# An antibody Fv against sporulation protein YabP

The starting design is an antibody Fv that sits on the strands of sporulation protein YabP from Brockia lithotrophica, mainly through its heavy chain. All structures and binding changes here come from a computational model assessing predicted interfaces, not from measurement.

Target: MVANAGHELALKGRKYLAVSGVVKVDRFDDEEFLVETGEGYLLIRGEGLTLRHLDVEVGDIAIEGRIDEMLYLEEGPGRERRGLFGKLFG

Starting design: VH: QVQLVQSGAEVKKPGASVKVSCKVSGYPIILLIVHWVRQAPGKGLEWMGGFNVFFETTIYAQKFQGRVTMTEDTSTDTAYMELSSLRSEDTAVYYCATRSIFQFYGNGLDPWGQGTLVTVSS VL: QSVVTQPPSVSAAPGQKVTISCSGSSSDFESYSFSWYQQLPGTAPKLLIYDNNKRASGIPDRFSGSKSGTSATLGITGLQTGDEADYYCGTSDDSLIVEVFGGGTKLTVL

This is the structural model for those sequences.
Amino acid sequence: MVANAGHELALKGRKYLAVSGVVKVDRFDDEEFLVETGEGYLLIRGEGLTLRHLDVEVGDIAIEGRIDEMLYLEEGPGRERRGLFGKLFG
Amino acid sequence: QVQLVQSGAEVKKPGASVKVSCKVSGYPIILLIVHWVRQAPGKGLEWMGGFNVFFETTIYAQKFQGRVTMTEDTSTDTAYMELSSLRSEDTAVYYCATRSIFQFYGNGLDPWGQGTLVTVSS
Amino acid sequence: QSVVTQPPSVSAAPGQKVTISCSGSSSDFESYSFSWYQQLPGTAPKLLIYDNNKRASGIPDRFSGSKSGTSATLGITGLQTGDEADYYCGTSDDSLIVEVFGGGTKLTVL
């Protein structure tokens, strides 16, 4: 099979998310996925999230569940914004 | 590695239908666009249609519209092509072939199934 | 109607080089990428070249591809008798679901 050319997303109905260009999945649970990609860290939030497919050698993942938010982080997981705003909500 | 294994050869009479299967191993079919391509004896490749499994979008070649149905079962990673109202000119080798939904600016079908000979004779 | 055209046959001696052309019928093909397939007798087609000039995995570098405008070219150097096959060009529309194949070119190695 031809290798994927880069980092891309396909989202169907806010319920099925496929992601290419994946280096690794840093952490995940039923509300959140943190995914390292060739274009940076991608934070995915929602409800009832499950990992339907993972192949780090091909660099693909598929996530099923209600997708609420997708955010690219400027820096890795150890530098999430944790200032006053973060403390107030979390 | 990704492999496509098709169902075995079939002999049909005119007016019957045939359903060819294509099992994908080593990759989830929901991340593929599945194509069906046939080749009559001594002839070239003829695209019959394609199906983006992720978005459930199907396009059939105009020649086959109304006679062909392409379906899939993501739980078994198997694609199907059904051709109805068979005629003798439908005698051909039928191939499934795939590409990733993530090849937005590349093209090329890889891998291909081994082919399924369908013979239509009275 | 979108059509790509190939010569029906080409031939060359072992060790030589050959090119096979593929011409798109309209200006739409200026934006499309071309692929090339080899079909040895009795076998399924095999992808040689994708995205105009990229070799598929395991394809030796004596196979090459290029595109100019609406036309694509497959080049084969160091011809071997085992290269005798039918060769098809292909392209996809913007949906990536519709495929267009050329009529095929029979390569004879004399």

Binder residues carry H: or L: for the heavy or light chain, and target residues have no prefix. Numbering is sequential along each chain.

In CDR-H1, H:Tyr27 hydrogen-bonds to Asp60, while H:Pro28 and H:Leu31 rest against His53. In CDR-H2, H:Phe54 lies over Ala10, Lys12 and Tyr16, and H:Glu56 forms a salt bridge with Lys12. CDR-H3 sets H:Phe102 against a patch including Ala18, Val19 and Ser20. The light chain touches Val2 through L:Tyr50.

## 1. Mutant at H:105

With isoleucine in place of H:Tyr105, the design comes out far ahead in the prediction and becomes the running best. The tyrosine only grazes Glu8, whereas isoleucine settles against Ser20, Val58 and Asp60 in a shifted pose. H:Gln103 gains a backbone hydrogen bond to Glu8, and contacts with Met1 and Asn4 fall away. A compact, branched hydrocarbon probably seats CDR-H3 better.

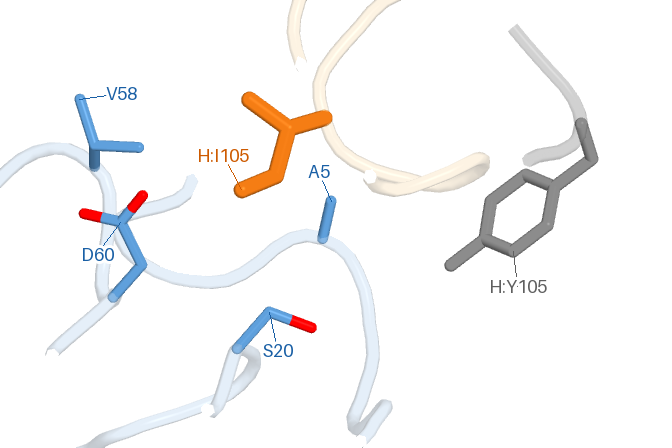
Isoleucine (orange) in place of H:Tyr105 (gray) near target Ser20, Val58 and Asp60 (blue), with the old binder laid onto the new pose. In every panel, a dashed line is a polar contact in that particular model; the discussion ignores those that don't recur across predictions.

## 2. Mutant at H:30, H:58, H:103 and H:104

This mutant has methionine in place of H:Ile30, proline in place of H:Thr58, lysine in place of H:Gln103 and asparagine in place of H:Phe104. It ranks better, and all four mutations carry forward.

Asparagine trades the ring's contact with Glu8 for hydrogen bonds to Ser20 and the Gly6 backbone. Methionine still touches Tyr16, lysine keeps the backbone bond to Glu8, and H:58 stays off the interface. The new polar contacts are a plausible cause, but no mutation is isolated.

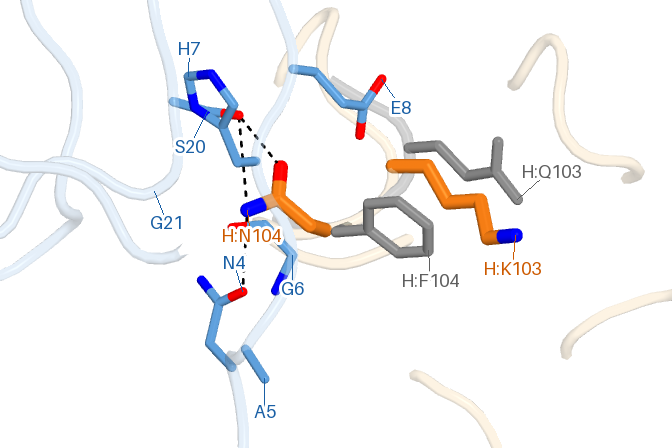
Asparagine in place of H:Phe104 and lysine in place of H:Gln103, near Gly6, Glu8 and Ser20.

## 3. Mutant at H:105

Tyrosine in place of H:Ile105 ranks worse, so isoleucine stays. The ring reaches Met1 and Val58 and hydrogen-bonds to Asp60, but it leaves Ser20, and H:Asn104 loses its own bond there. The extra bulk seems to unsettle its neighbours.

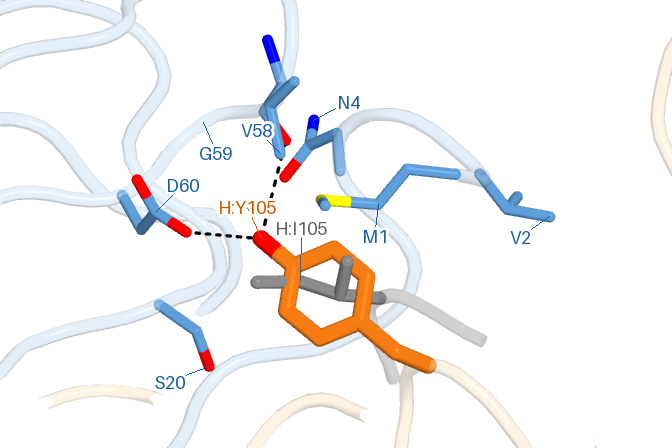
Tyrosine in place of H:Ile105, near Met1, Ser20, Val58 and Asp60.

## 4. Mutant at H:27, H:31, H:54 and L:54

Tryptophan in place of both H:Tyr27 and H:Phe54 joins alanine in place of H:Leu31 and arginine in place of L:Lys54. The mutant falls far behind in the prediction and is dropped. It cannot be placed reliably on the target, so its contacts are unknown. It removes the hydroxyl available to Asp60, trims the leucine against His53 and Ala62, and enlarges a closely surrounded ring; any of these might hurt.

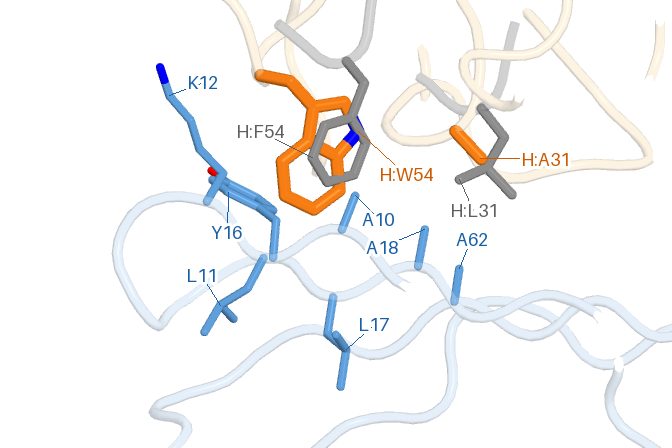
Tryptophan in place of H:Phe54 and alanine in place of H:Leu31, with Ala10, Lys12, Tyr16 and Ala62.

## 5. Mutant at H:28, H:30, H:104 and H:105

With asparagine in place of H:Pro28, serine in place of both H:Met30 and H:Asn104, and arginine in place of H:Ile105, the design ranks worse and is set aside. Contacts with His53 and Tyr16 persist, and arginine forms a salt bridge with Asp60. However, H:104 and H:105 both leave Ser20, and H:Phe102 slips off Leu9 and Ala10. These losses may outweigh the new charge pair.

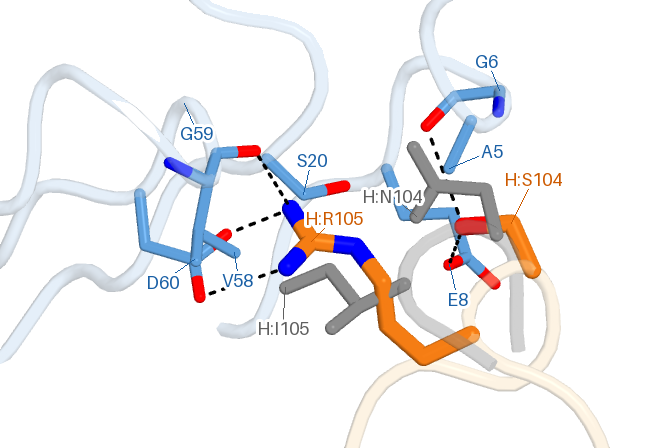
Serine in place of H:Asn104 and arginine in place of H:Ile105, near Glu8, Ser20, Val58 and Asp60.

## 6. Mutant at H:28

Tyrosine in place of H:Pro28 comes out ahead in the prediction, giving a new running best. Proline touches only His53. Tyrosine spreads across Arg52, His53 and Ala62 and hydrogen-bonds to Glu64, so the gain likely comes from covering strand surface beyond proline's reach.

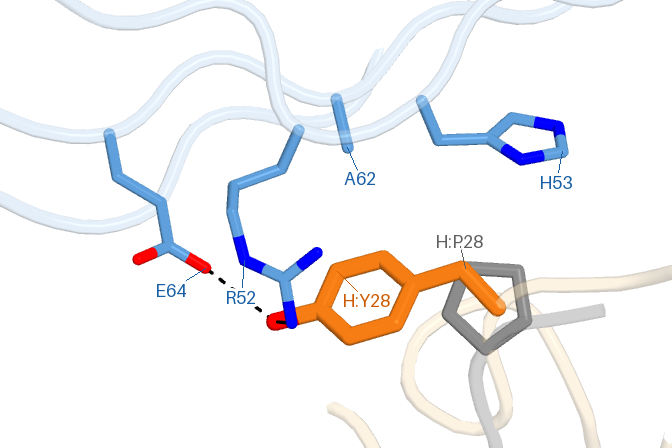
Tyrosine in place of H:Pro28, beside Arg52, His53, Ala62 and Glu64.

## 7. Mutant at H:102

Histidine in place of H:Phe102 ranks far worse, and phenylalanine is kept. Histidine still meets Glu8, Ala18, Val19 and Ser20 but loses Leu9 and Ala10. This largely nonpolar patch appears to need the larger, more hydrophobic ring.

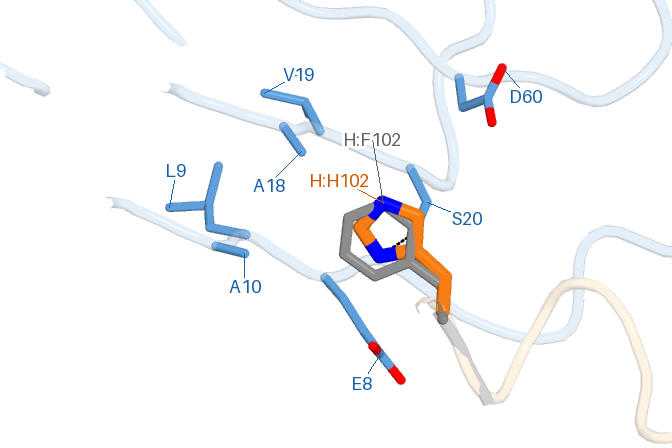
Histidine in place of H:Phe102, among Glu8, Leu9, Ala10, Ala18, Val19 and Ser20.

## 8. Mutant at L:31

Glycine in place of L:Ser31 comes out about level, and the running best stands. Neither residue makes lasting contact with YabP.

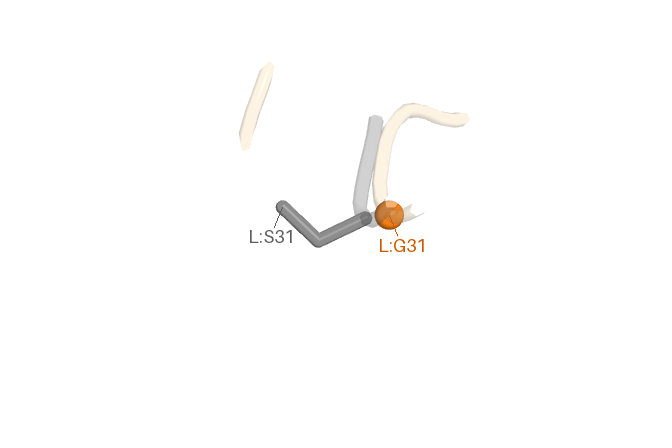
Glycine in place of L:Ser31, with no target residue close enough to draw.

## 9. Mutant at L:97

With leucine in place of L:Ile97, the ranking hardly moves, so isoleucine remains. Both sit off the interface, and a new contact between H:Phe55 and Lys12 brings no evident benefit.

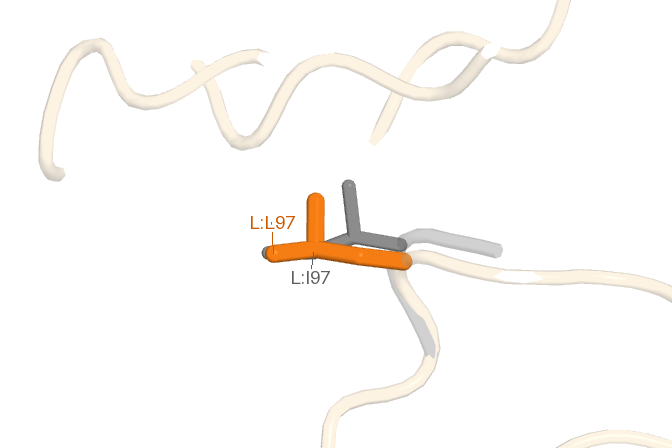
Leucine in place of L:Ile97, with no target residue nearby.

## 10. Mutant at H:28, H:54, H:55 and H:104

The mutations are glutamine in place of H:Tyr28, tryptophan in place of H:Phe54, glycine in place of H:Phe55 and aspartate in place of H:Asn104. Together they come out far behind in the prediction, and none is kept.

Glutamine bonds to Tyr16 but gives up His53, Ala62 and Glu64. Tryptophan loses Leu17 and the backbone bond to Lys12, though H:Val53 gains such a bond. Glycine leaves Ala10, the H:Glu56 salt bridge breaks, and aspartate puts a negative charge beside Glu8. Lost packing and charge repulsion may both contribute.

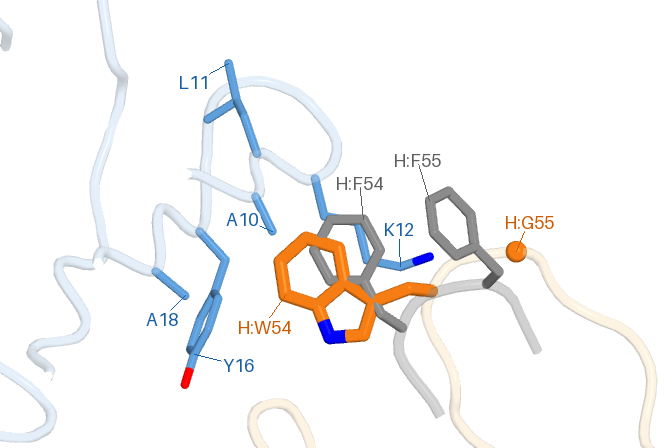
Tryptophan in place of H:Phe54 and glycine in place of H:Phe55 near Ala10, Lys12 and Tyr16, with the old binder laid onto the new pose.

## 11. Mutant at L:96

Arginine in place of L:Leu96 roughly ties with the running best and is not adopted. Neither side chain engages the target, and contacts gained elsewhere with Met1, Val2 and Asn4 seem to count for little.

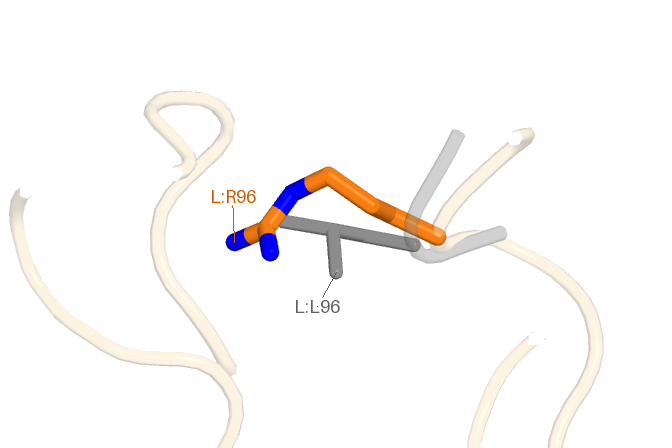
Arginine in place of L:Leu96, with no target residue in range.

## 12. Mutant at H:107

Arginine in place of H:Asn107 ranks about the same, so asparagine stays. Although it belongs to CDR-H3, this position holds no stable contact with either side chain.

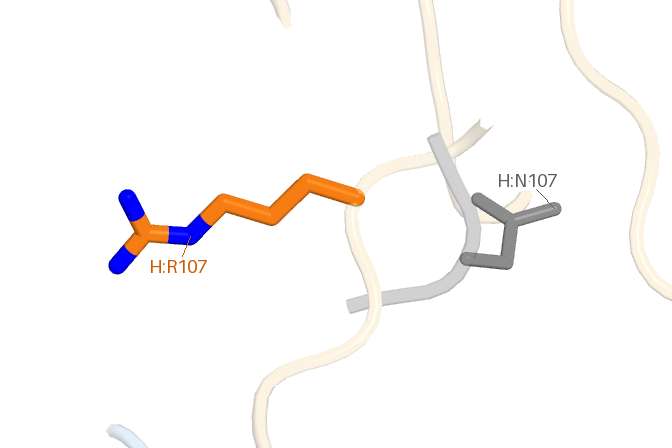
Arginine in place of H:Asn107, with no target residue near enough to show.

## 13. Mutant at H:54

Methionine in place of H:Phe54 comes out behind in the prediction and is discarded. It keeps Ala10, Leu11, Tyr16 and the backbone bond to Lys12, but no longer lies against Lys12, Leu17 or Ala18. H:Leu31 and H:Phe55 take up some of that surface, yet a flexible chain apparently covers it less well than a flat ring.

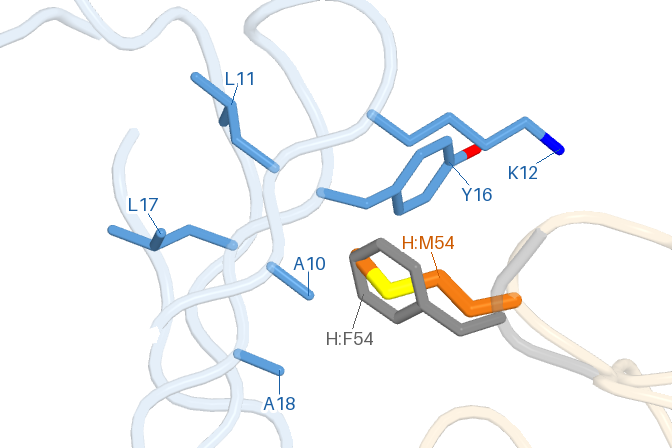
Methionine in place of H:Phe54, beside Ala10, Lys12, Tyr16, Leu17 and Ala18.

## 14. Mutant at L:30

Alanine in place of L:Glu30 leaves the prediction essentially unchanged and is not carried forward. The glutamate has no steady partner on YabP to lose, and alanine finds none.

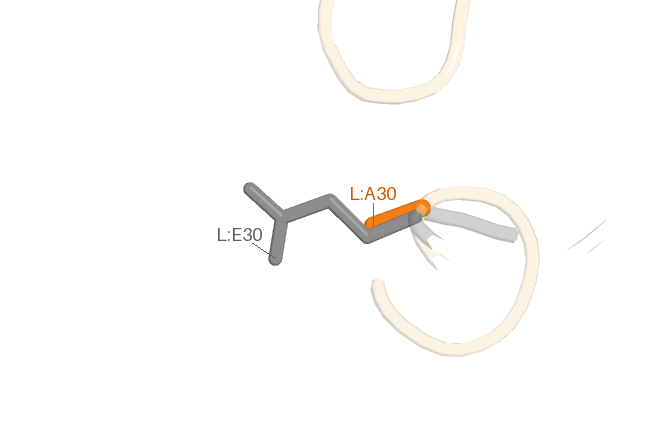
Alanine in place of L:Glu30, with no target residue close by.

## 15. Mutant at H:28, H:55, H:103 and H:104

This mutant combines proline in place of H:Tyr28, aspartate in place of H:Phe55, and serine in place of both H:Lys103 and H:Asn104. It ranks far worse, and the running best holds.

Proline retreats to His53 alone, undoing the gain of mutant 6. Aspartate loses Ala10, and H:Phe54 loses Ala18. Both serines preserve the backbone bonds to Glu8, which suggests lost aromatic coverage as a cause, though the effects cannot be separated.

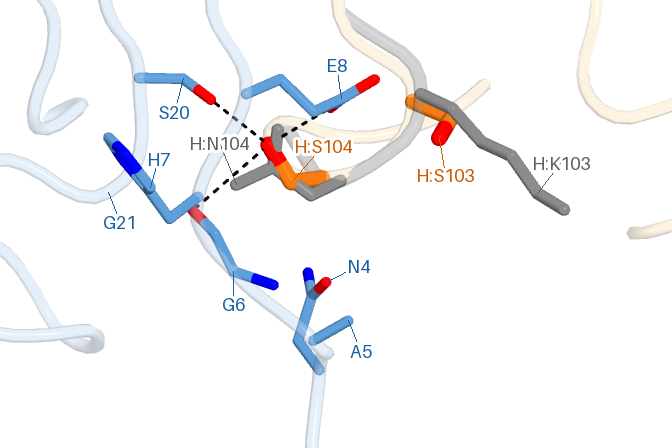
Serine in place of both H:Asn104 and H:Lys103, near Gly6, Glu8 and Ser20.

## 16. Mutant at H:27, H:54, H:102 and H:105

Serine in place of H:Tyr27, methionine in place of H:Phe54, histidine in place of H:Phe102 and lysine in place of H:Ile105 put the design far behind in the prediction. None is retained, and the pose is too uncertain to read. The methionine and histidine each rank worse alone, and replacing the side chains against Val58 and Asp60 may add to the cost.

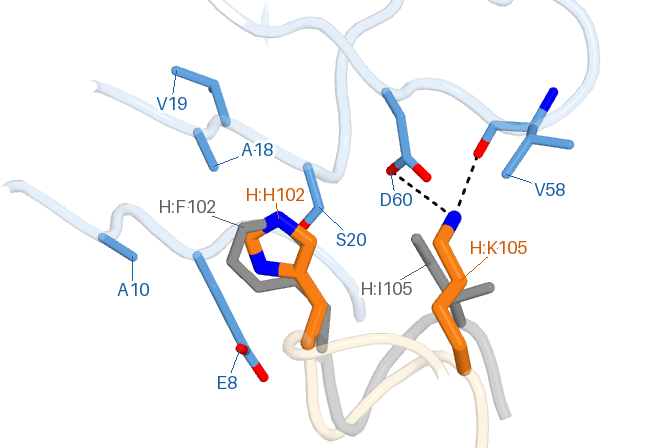
Histidine in place of H:Phe102 and lysine in place of H:Ile105, with Ala18, Ser20, Val58 and Asp60.

## 17. Mutant at H:29

Phenylalanine in place of H:Ile29 comes out about even, leaving the running best as it is. Neither residue holds on to the target. H:Leu31 gains Asp60 while H:Tyr28 loses its bond to Glu64, hinting that the tyrosine's ring matters more than that bond.

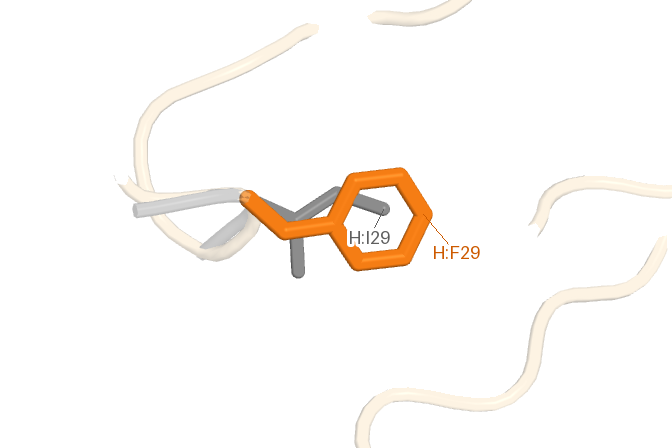
Phenylalanine in place of H:Ile29, with no target residue within drawing distance.

## The resulting design

The overall best is mutant 6: VH: QVQLVQSGAEVKKPGASVKVSCKVSGYYIMLLIVHWVRQAPGKGLEWMGGFNVFFETPIYAQKFQGRVTMTEDTSTDTAYMELSSLRSEDTAVYYCATRSIFKNIGNGLDPWGQGTLVTVSS VL: QSVVTQPPSVSAAPGQKVTISCSGSSSDFESYSFSWYQQLPGTAPKLLIYDNNKRASGIPDRFSGSKSGTSATLGITGLQTGDEADYYCGTSDDSLIVEVFGGGTKLTVL

It differs from the start by H:Tyr28, H:Met30, H:Pro58, H:Lys103, H:Asn104 and H:Ile105. It ranks far better than the starting design, and its interface is predicted with confidence.

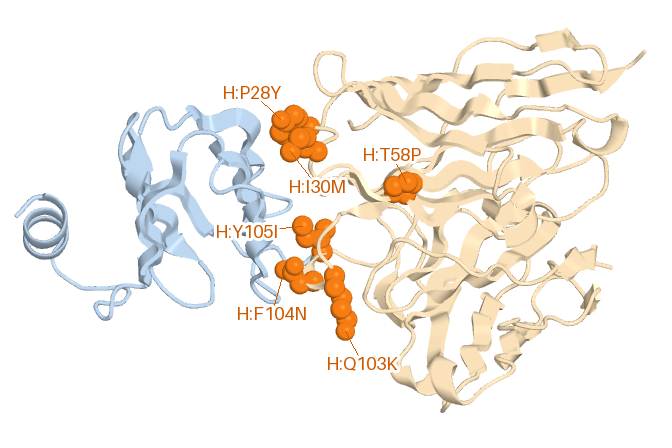
The whole final complex, with YabP pale blue, the binder pale orange and the side chains that differ from the start as orange spheres.

## What YabP wants from a binder

The predictions favor aromatic coverage of the target's strands: phenylalanine at H:102 over Leu9, Ala10 and Ala18, phenylalanine at H:54 beside Lys12 and Tyr16, and tyrosine at H:28 across Arg52, His53 and Ala62. At H:105 they prefer compact, hydrophobic isoleucine between Ser20, Val58 and Asp60.

The favored design also has polar links from H:Tyr27 to Asp60, H:Glu56 to Lys12, H:Asn104 to Gly6 and Ser20, and the CDR-H3 backbone to Glu8, though none is tested alone.

The predictions argue against histidine at H:102, methionine at H:54, proline at H:28 and tyrosine at H:105. Tryptophan at H:54, acids at H:55 or H:104, and positive charges at H:105 are suspect, but only on evidence from combined mutations. Single mutations off the interface offer no clear predicted gain.